How sequence swaps change the predicted binding of an antibody Fv to a lipoprotein SmpA/OmlA domain-containing protein

The target is a lipoprotein SmpA/OmlA domain-containing protein from Rhodospirillaceae.
Target sequence: MRMEQFKTLTPDDVVGLLGSPSAVTLRGMATIWEYRGKACTFYISFYPEIPGDKLRVLGVEIDGGIAETLCLNRLRESGRPHGR
Starting antibody, heavy chain (H:) and light chain (L:), each numbered sequentially from its first residue: VH: QVQLVESGGGVAQPGRSLRLSCAASGFTFSVWDMHWVRQAPGKGLEWVAGIEPFSGDTYYTDSVKGRFTISRDNSRSTLYLDINSLRAEDTAVYYCARAIYTGGNLYFDLWGLGTLVTVSS VL: DIQVTQSPSSLSAFVGDRVTITCRASQGIGNNLNWYQQKPGRAPKLLISSASNLQRGVPSRFTASGSGTHFTLTISSLQPEDFATYYCQQLNDDGTVAFGGGTKVDIK

The two are predicted to dock like this:
Amino acid sequence: MRMEQFKTLTPDDVVGLLGSPSAVTLRGMATIWEYRGKACTFYISFYPEIPGDKLRVLGVEIDGGIAETLCLNRLRESGRPHGR
Amino acid sequence: QVQLVESGGGVAQPGRSLRLSCAASGFTFSVWDMHWVRQAPGKGLEWVAGIEPFSGDTYYTDSVKGRFTISRDNSRSTLYLDINSLRAEDTAVYYCARAIYTGGNLYFDLWGLGTLVTVSS
Amino acid sequence: DIQVTQSPSSLSAFVGDRVTITCRASQGIGNNLNWYQQKPGRAPKLLISSASNLQRGVPSRFTASGSGTHFTLTISSLQPEDFATYYCQQLNDDGTVAFGGGTKVDIK
């Protein structure tokens, strides 16, 4: 899973992948979600889509010393084993 | 606005095959965990199968392993269940559901209306 | 795999009654237990996620609690629209999903 796959997702889509954010901050027109992991923090910036004001992911950023794909996979996969 | 619509149910003889379809709309299907849950007449809910986004990893209840195949077509926003070697105990309403997966928990926040599969000789 | 057992399997109650439904897991599952309502001929509806989180649009008379192996769903004052079957559900370590056997709540 890579950061670019989050672009244009809605808040509901992100909740489906990662669950509820650790923190939510409003900055002007942006709604910023923070996902705090053990070795990384993933930030998602939502902006209103024009027309309609529907929030979409416009920006994504990882802060931490591990690879992007490892960060995102750990945030999503905590606790779930593979089946079959 | 956000919905799941199942189709492909019907009456079939034992040993035959069916394909169930679930059309998704109003959300980004390709990034969601998708599942099938069935309910035999007068009985409780039984989870059948699930498929992850991205990895495509699949999971099955023991009673359907080797006979059922869950798959998805993200370009058509459609979930499938291929049911082979049908048995009388497969008679049920089959629901399509999307799941939220977080922190070791998985729960179904959106369900379709279901499609009935009847297996009779 | 973890077994989940609901009790009672059925109950009858008057409008206005307080109703409690129990779900027990054979092993500890933290707070990873969810509750659904199903009316006849309808799909299930999510009521509670993660043991106690009330879903949007669910009336405040529904409450839930528990952790580990013991979980409850309570309806503080039963209404006519609450007559339904209720299911608990959890995720197994192998990625399979288990539902409880259900609790049917009937009008008396």
């Amino acid at each position: 899973m890579r950061m670019e796959q989050f672009k244009t997702l809605t808040p509901d889509d992100v909740v489906g992948l990662l669950g509820s954010p650790s923190a939510v901050t409003l900055r002007g027109m942006a709604t910023i979600w923070e996902y705090r992991g053990k070795a990384c923090t993933f930030y998602i910036s939502f902006y209103p889509e024009i027309p309609g004001d529907k929030l979409r992911v416009l920006g994504v950023e990882i802060d931490g010393g591990i690879a992007e794909t490892l960060c995102l996979n750990r945030l999503r996969e905590s606790g779930r084993p593979h089946g079959r | 606005q956000v919905q799941l619509v199942e189709s492909g149910g019907g009456v079939a003889q034992p040993g035959r095959s069916l394909r169930l379809s679930c059309a998704a709309s109003g959300f980004t299907f390709s990034v969601w965990d998708m599942h099938w849950v069935r309910q035999a007449p007068g009985k409780g809910l039984e989870w059948v199968a699930g498929i992850e986004p991205f990895s495509g990893d699949t999971y099955y209840t023991d009673s359907v392993k080797g006979r059922f195949t869950i798959s998805r077509d993200n370009s058509r926003s459609t979930l499938y269940l291929d049911i082979n070697s049908l048995r009388a105990e497969d008679t049920a309403v089959y629901y399509c559901a999307r799941a939220i997966y977080t922190g070791g928990n998985l729960y179904f926040d959106l369900w379709g209306l279901g499609t009935l599969v009847t297996v009779s000789s | 795999d973890i077994q989940v057992t609901q009790s009672p399997s059925s109950l009858s109650a008057f409008v206005g009654d307080r109703v409690t439904i129990t779900c027990r897991a054979s092993q500890g599952i933290g707070n990873n237990l969810n509750w659904y309502q199903q009316k006849p001929g309808r799909a299930p509806k999510l009521l509670i996620s993660s043991a106690s989180n009330l879903q949007r649009g669910v009336p405040s008379r529904f409450t839930a609690s528990g952790s580990g192996t013991h979980f409850t769903l309570t309806i503080s004052s039963l209404q006519p629209e609450d007559f339904a079957t209720y299911y608990c559900q959890q995720l197994n370590d192998d990625g399979t999903v288990a539902f409880g056997g259900g609790t049917k709540v009937d009008i008396k």
Every structure and every binding outcome below is a computational prediction; nothing here was measured in the laboratory.

Problem: Can the H:F54M variant out-bind the starting antibody, which is the best design so far?

Solution: No, it is predicted to fall short. F54 sits in CDR-H2, where its ring rests against target M1, Q5 and L17. With M54 the model cannot place the interface with confidence, so no replacement contacts can be read. One possible reason is that methionine's long, flexible chain is costly to hold still. F54 stays.

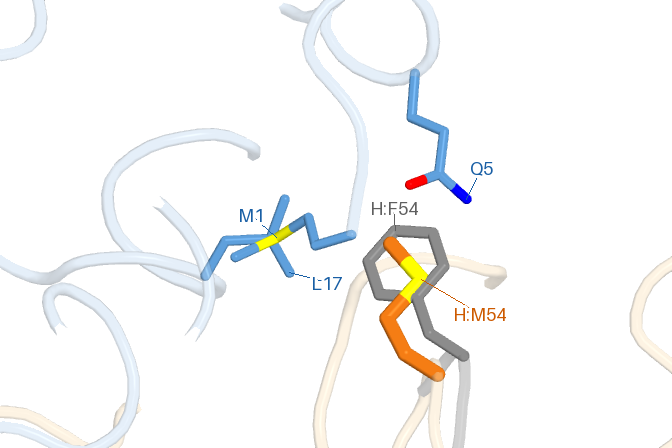
H:F54M beside target M1, Q5 and L17, with the old side chain in gray, the new one in orange and the target's residues in blue. Dashes in these pictures mark polar contacts in a single prediction; only those that persist from model to model count as bonds in the text.

Problem: How would you describe the impact of H:P53L+L:D93I+L:G95A on binding?

Solution: Positive, most likely, and by a wide margin. In CDR-H2, P53 packs against target R76, while L53 only grazes R76 and L17. In CDR-L3, D93 lightly touches target P81; I93 lightly touches P81, H82 and G83. G95 brushes R80 and P81, and A95 has no steady contact. The clearer gains are at unchanged residues: H:E52 adds a salt bridge with R76, H:F54 packs on R76 though it loses Q5, and the H:T102 side chain hydrogen-bonds to the backbone of S20. Trading a charge for a greasy side chain near P81 may help, but the three swaps came together and none can be credited alone. All three are carried forward.

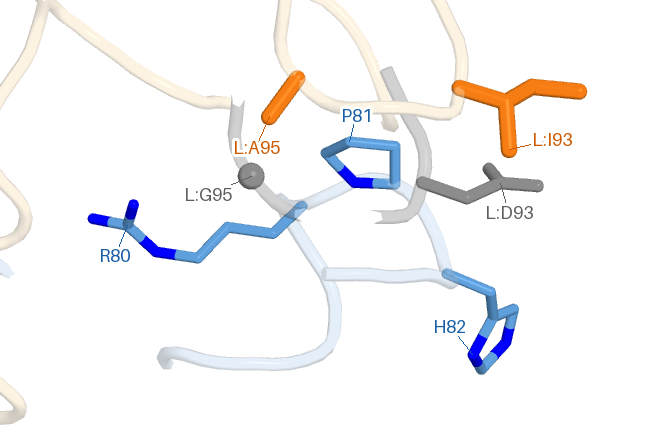
L:D93I and L:G95A beside target R80, P81 and H82.

Problem: What is the expected binding outcome of H:Y101H?

Solution: Probably much diminished binding. Y101, in CDR-H3, lays its ring against target R80. With H101 that contact can no longer be modelled reliably. Histidine's smaller ring probably covers less of the arginine. Y101 stays.

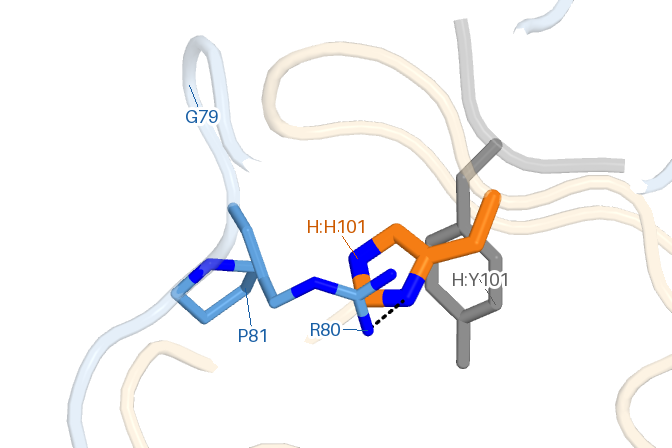
H:Y101H beside target G79, R80 and P81.

Problem: If H:F54L+H:I100V is introduced, does binding go down?

Solution: No, it is predicted to go up. In CDR-H2, F54 packs on target M1, L17 and R76; L54 keeps M1 and R76 but gives up L17. In CDR-H3, V100 packs on V15 just as I100 did. Both new side chains are smaller yet still greasy, so a neater fit may be the reason, though the contacts don't show it directly and the pair can't be separated. Both swaps join the best design so far.

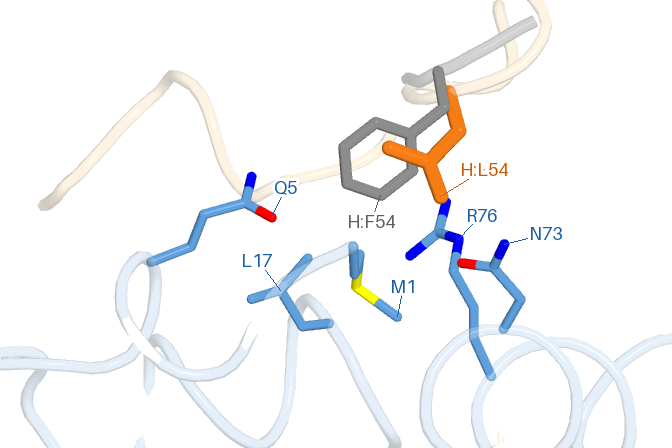
H:F54L beside target M1, Q5, L17, N73 and R76.

Problem: Can the H:F27D+H:G104N+L:I93T variant out-bind the best design so far?

Solution: No, it is predicted to fall far short. F27, in CDR-H1, grazes target D13. G104, in CDR-H3, shares a backbone-to-backbone hydrogen bond with G79. L:I93 lightly touches P81, H82 and G83. None of the three replacements has a dependable modelled position. D27 would bring a negative charge near the negative D13, which may contribute, but the loss belongs to the three swaps jointly. None is kept.

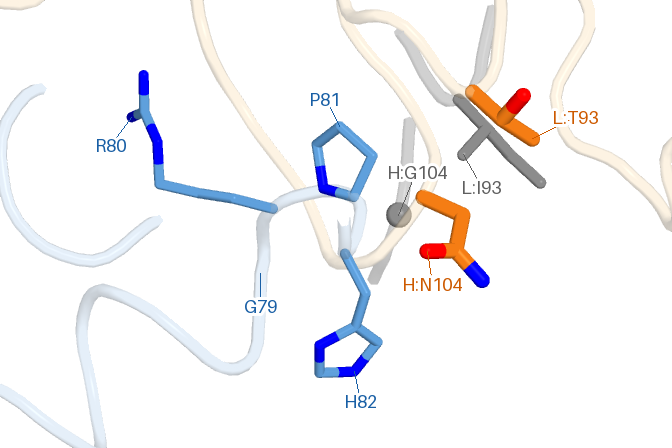
H:G104N and L:I93T, laid onto the earlier design's pose, beside target G79, R80, P81 and H82.

Problem: How would you describe the impact of H:R98Q on binding?

Solution: Strongly negative, most likely. R98, at the base of CDR-H3, makes only slight contact with target D12, and Q98 makes no steady contact at all. The backbone hydrogen bond from H:T28 to D13 also disappears. Glutamine is polar but uncharged, so the likely cost is lost attraction between R98's positive charge and this acidic patch. R98 stays.

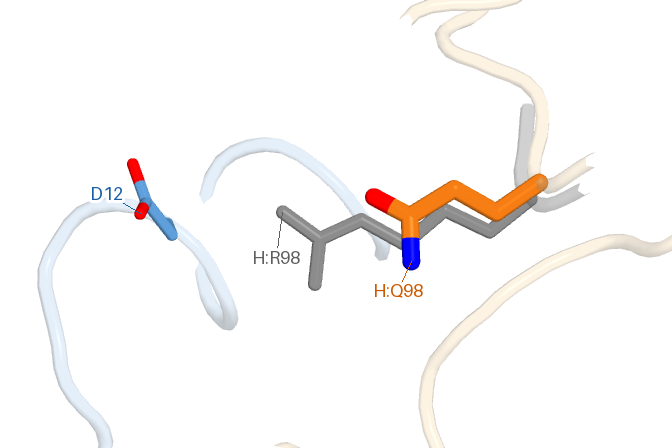
H:R98Q beside target D12.

Problem: What is the expected binding outcome of H:E52M?

Solution: Probably much diminished binding. E52, in CDR-H2, forms salt bridges with target R76 and R80 and packs on R80, despite lying near the like-charged E77. M52 has no confidently predicted contacts. Methionine carries no charge, so it cannot pair with two arginines. E52 stays.

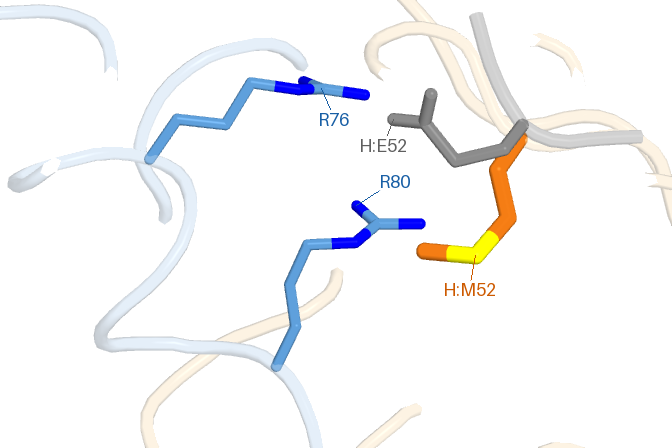
H:E52M, laid onto the earlier design's pose, beside target R76 and R80.

Problem: If H:L54I+H:Y101R is introduced, does binding go down?

Solution: Yes, it is predicted to drop sharply. Beforehand L54 packs on target M1 and R76, and Y101 packs on R80. Neither I54 nor R101 can be placed reliably. R101 swaps an aromatic ring for a positive charge beside the positive R80, a plausible source of repulsion, but the share due to I54 is unknown. The best design so far keeps L54 and Y101.

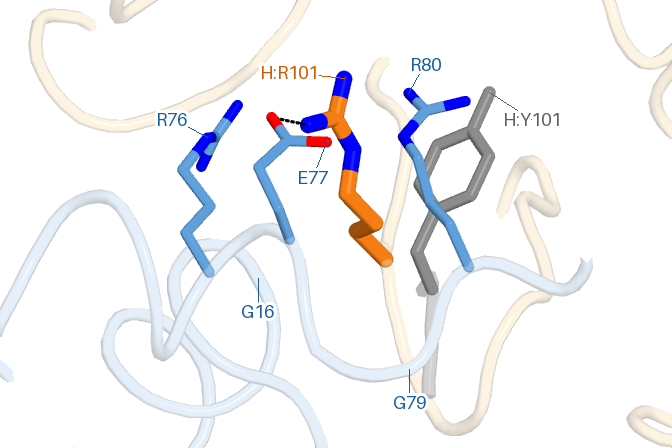
H:Y101R beside target G16, R76, E77, G79 and R80.

Problem: Can the H:T28Y+H:W32H+H:G103K variant out-bind the best design so far?

Solution: No, it is predicted to fall well short. In CDR-H1, T28 packs on target L9 and hydrogen-bonds to D13 through both its backbone and its side chain. W32 packs on D12, D13 and G16 and also hydrogen-bonds to D13. G103, in CDR-H3, just touches G79. The modelled interface becomes too uncertain to show what replaces any of this. Two well-used positions change at once, and histidine offers a smaller surface than tryptophan, but the blame can't be divided. All three swaps are dropped.

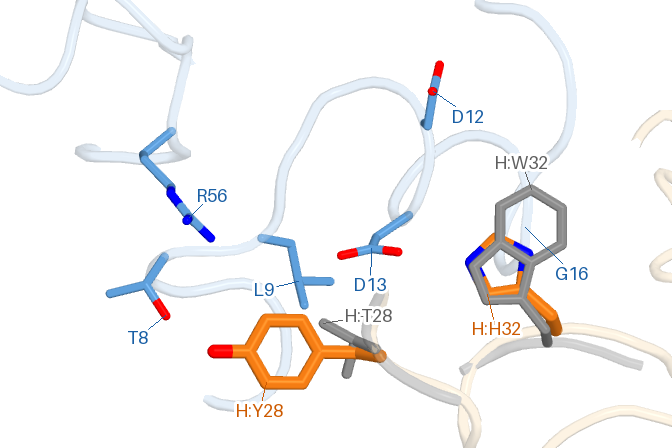
H:T28Y and H:W32H, laid onto the earlier design's pose, beside target T8, L9, D12, D13, G16 and R56.

Problem: How would you describe the impact of H:G104L on binding?

Solution: Strongly negative, most likely. G104 meets target G79 through a backbone-to-backbone hydrogen bond, and with L104 that pairing is no longer confidently predicted. Glycine has no side chain, so the added bulk probably crowds a close approach. G104 stays.

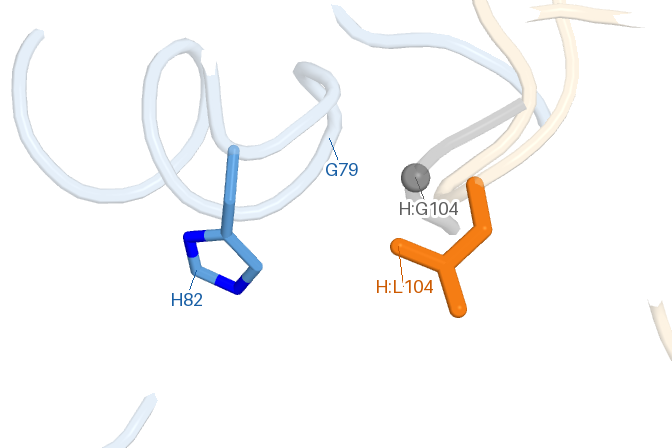
H:G104L beside target G79 and H82.

Problem: What is the expected binding outcome of H:D57S?

Solution: Probably diminished binding. Neither D57, in CDR-H2, nor S57 makes steady contact with the target, so the position itself doesn't explain the result. The differences lie elsewhere: H:E52 loses its salt bridge with R76, along with its closeness to E77, and H:T102 loses a backbone-to-backbone hydrogen bond with G79. An indirect effect is possible, though its route is unclear. D57 stays.

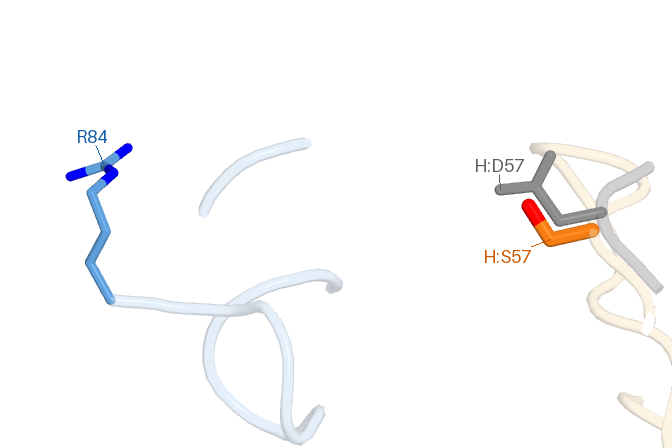
H:D57S beside target R84.

Problem: If H:W32Y+H:T102D is introduced, does binding go down?

Solution: Yes, it is predicted to drop a long way, although many contacts survive. Y32 hydrogen-bonds to D13 and to the backbones of D12 and D13, and packs on D13 and G16, but loses W32's packing on D12. T102, in CDR-H3, packs on G19, hydrogen-bonds to the backbone of S20 and pairs with G79 backbone to backbone. D102 keeps G19 and the S20 backbone and adds contacts with S20's side chain, but loses G79. H:Y59 gains packing on G83, and H:Y101 gains contacts with G79. Against that, the backbone bonds from H:T28 to D13 and between H:G104 and G79 are gone. Tyrosine's smaller ring may cover less, yet the contacts don't fully explain so large a drop. Neither swap is kept.

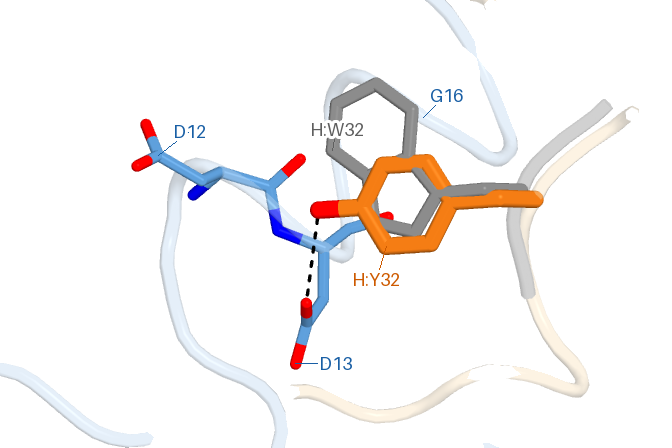
H:W32Y beside target D12, D13 and G16.

Problem: Can the L:A95G variant out-bind the best design so far?

Solution: No, it is predicted to fall short. This swap restores the starting residue in CDR-L3. A95 has no steady target contact, while G95 lightly touches P81, and H:Y101 gains packing on P81. Even so, H:E52 loses its salt bridge with R76 and H:T102 its backbone pairing with G79. Glycine may leave the loop more flexible than alanine does. A95 stays, now with support from a swap tested alone.

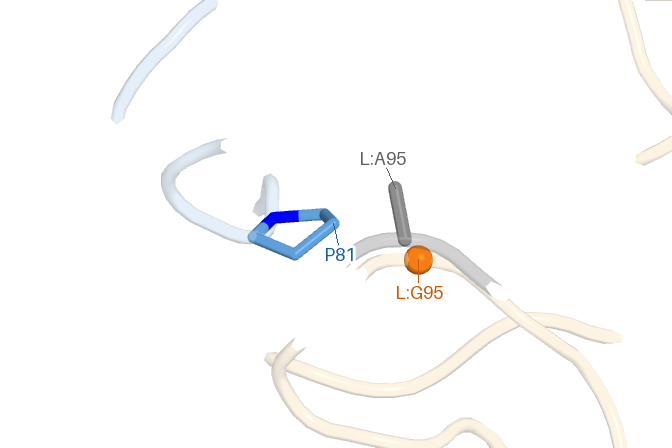
L:A95G beside target P81.

Problem: How would you describe the impact of L:L91V on binding?

Solution: Positive, most likely. L91, in CDR-L3, packs on target P81. V91 keeps that packing and adds a hydrogen bond from its backbone to R84. H:Y101 now packs on P81 too, and H:E52 no longer sits close to the like-charged E77. The smaller valine may let the chains settle closer together while staying greasy enough for proline. V91 is carried forward.

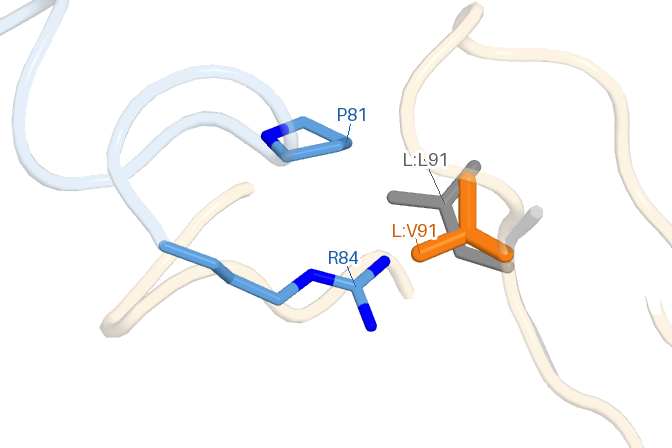
L:L91V beside target P81 and R84.

Problem: What is the expected binding outcome of H:E52K+H:G104M?

Solution: Probably much diminished binding. E52 holds salt bridges with target R76 and R80, and G104 bonds through its backbone to G79 and R84. Neither K52 nor M104 has a trustworthy modelled position. K52 would set a positive charge against two arginines, a likely source of repulsion, though M104 may add its own cost. Both swaps are rejected.

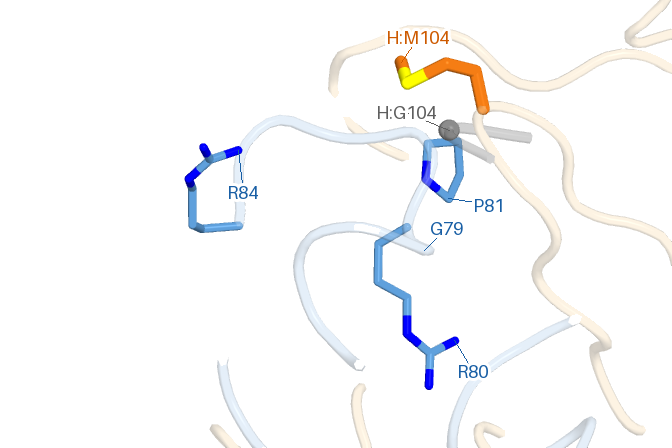
H:G104M beside target G79, R80, P81 and R84.

The overall best is therefore the design that gained L:L91V. It differs from the starting antibody by H:P53L, H:F54L, H:I100V, L:L91V, L:D93I and L:G95A, and is predicted to bind far better, with a confidently modelled interface.
Best design: VH: QVQLVESGGGVAQPGRSLRLSCAASGFTFSVWDMHWVRQAPGKGLEWVAGIELLSGDTYYTDSVKGRFTISRDNSRSTLYLDINSLRAEDTAVYYCARAVYTGGNLYFDLWGLGTLVTVSS VL: DIQVTQSPSSLSAFVGDRVTITCRASQGIGNNLNWYQQKPGRAPKLLISSASNLQRGVPSRFTASGSGTHFTLTISSLQPEDFATYYCQQVNIDATVAFGGGTKVDIK

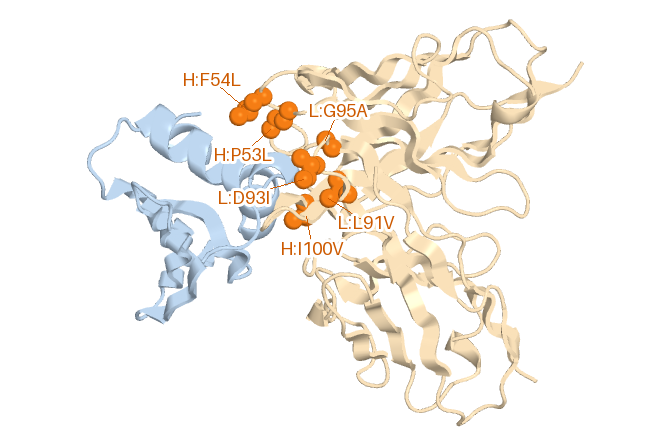
The whole complex of the best design, with the target in pale blue, the binder in pale orange and the side chains that differ from the start as orange spheres.

What does this target want from a binder? The predictions favor a negative charge at H:52, facing target R76 and R80; losing it, alone or alongside another swap, goes with a large drop. H:D33 makes salt bridges with the same arginines, but was never varied. At H:101 they favor tyrosine, whose ring covers R80 and reaches P81; histidine alone fares far worse, as does arginine in a joint change.

Near the acidic D12 and D13, they favor keeping the positive H:R98. H:T28 and H:W32 also serve this patch, but were changed only in company, so their separate worth is unsettled. H:G104 is best left without a side chain: leucine alone is predicted to be very costly, and asparagine and methionine appear only in joint changes that also do badly. H:D57 seems worth keeping despite touching nothing.

Compact greasy side chains suit the rest: leucine at H:54 against M1 and R76, valine at H:100 against V15, and valine at L:91 against P81. Only the last was tested alone. Methionine at H:54 did worse in the starting antibody. Alanine is favored over glycine at L:95, while the benefits of L:I93 and H:L53 remain tied to the swaps that came with them. Above all, the predictions advise against placing positive charge beside R76 and R80, or bulk where H:G104 meets G79.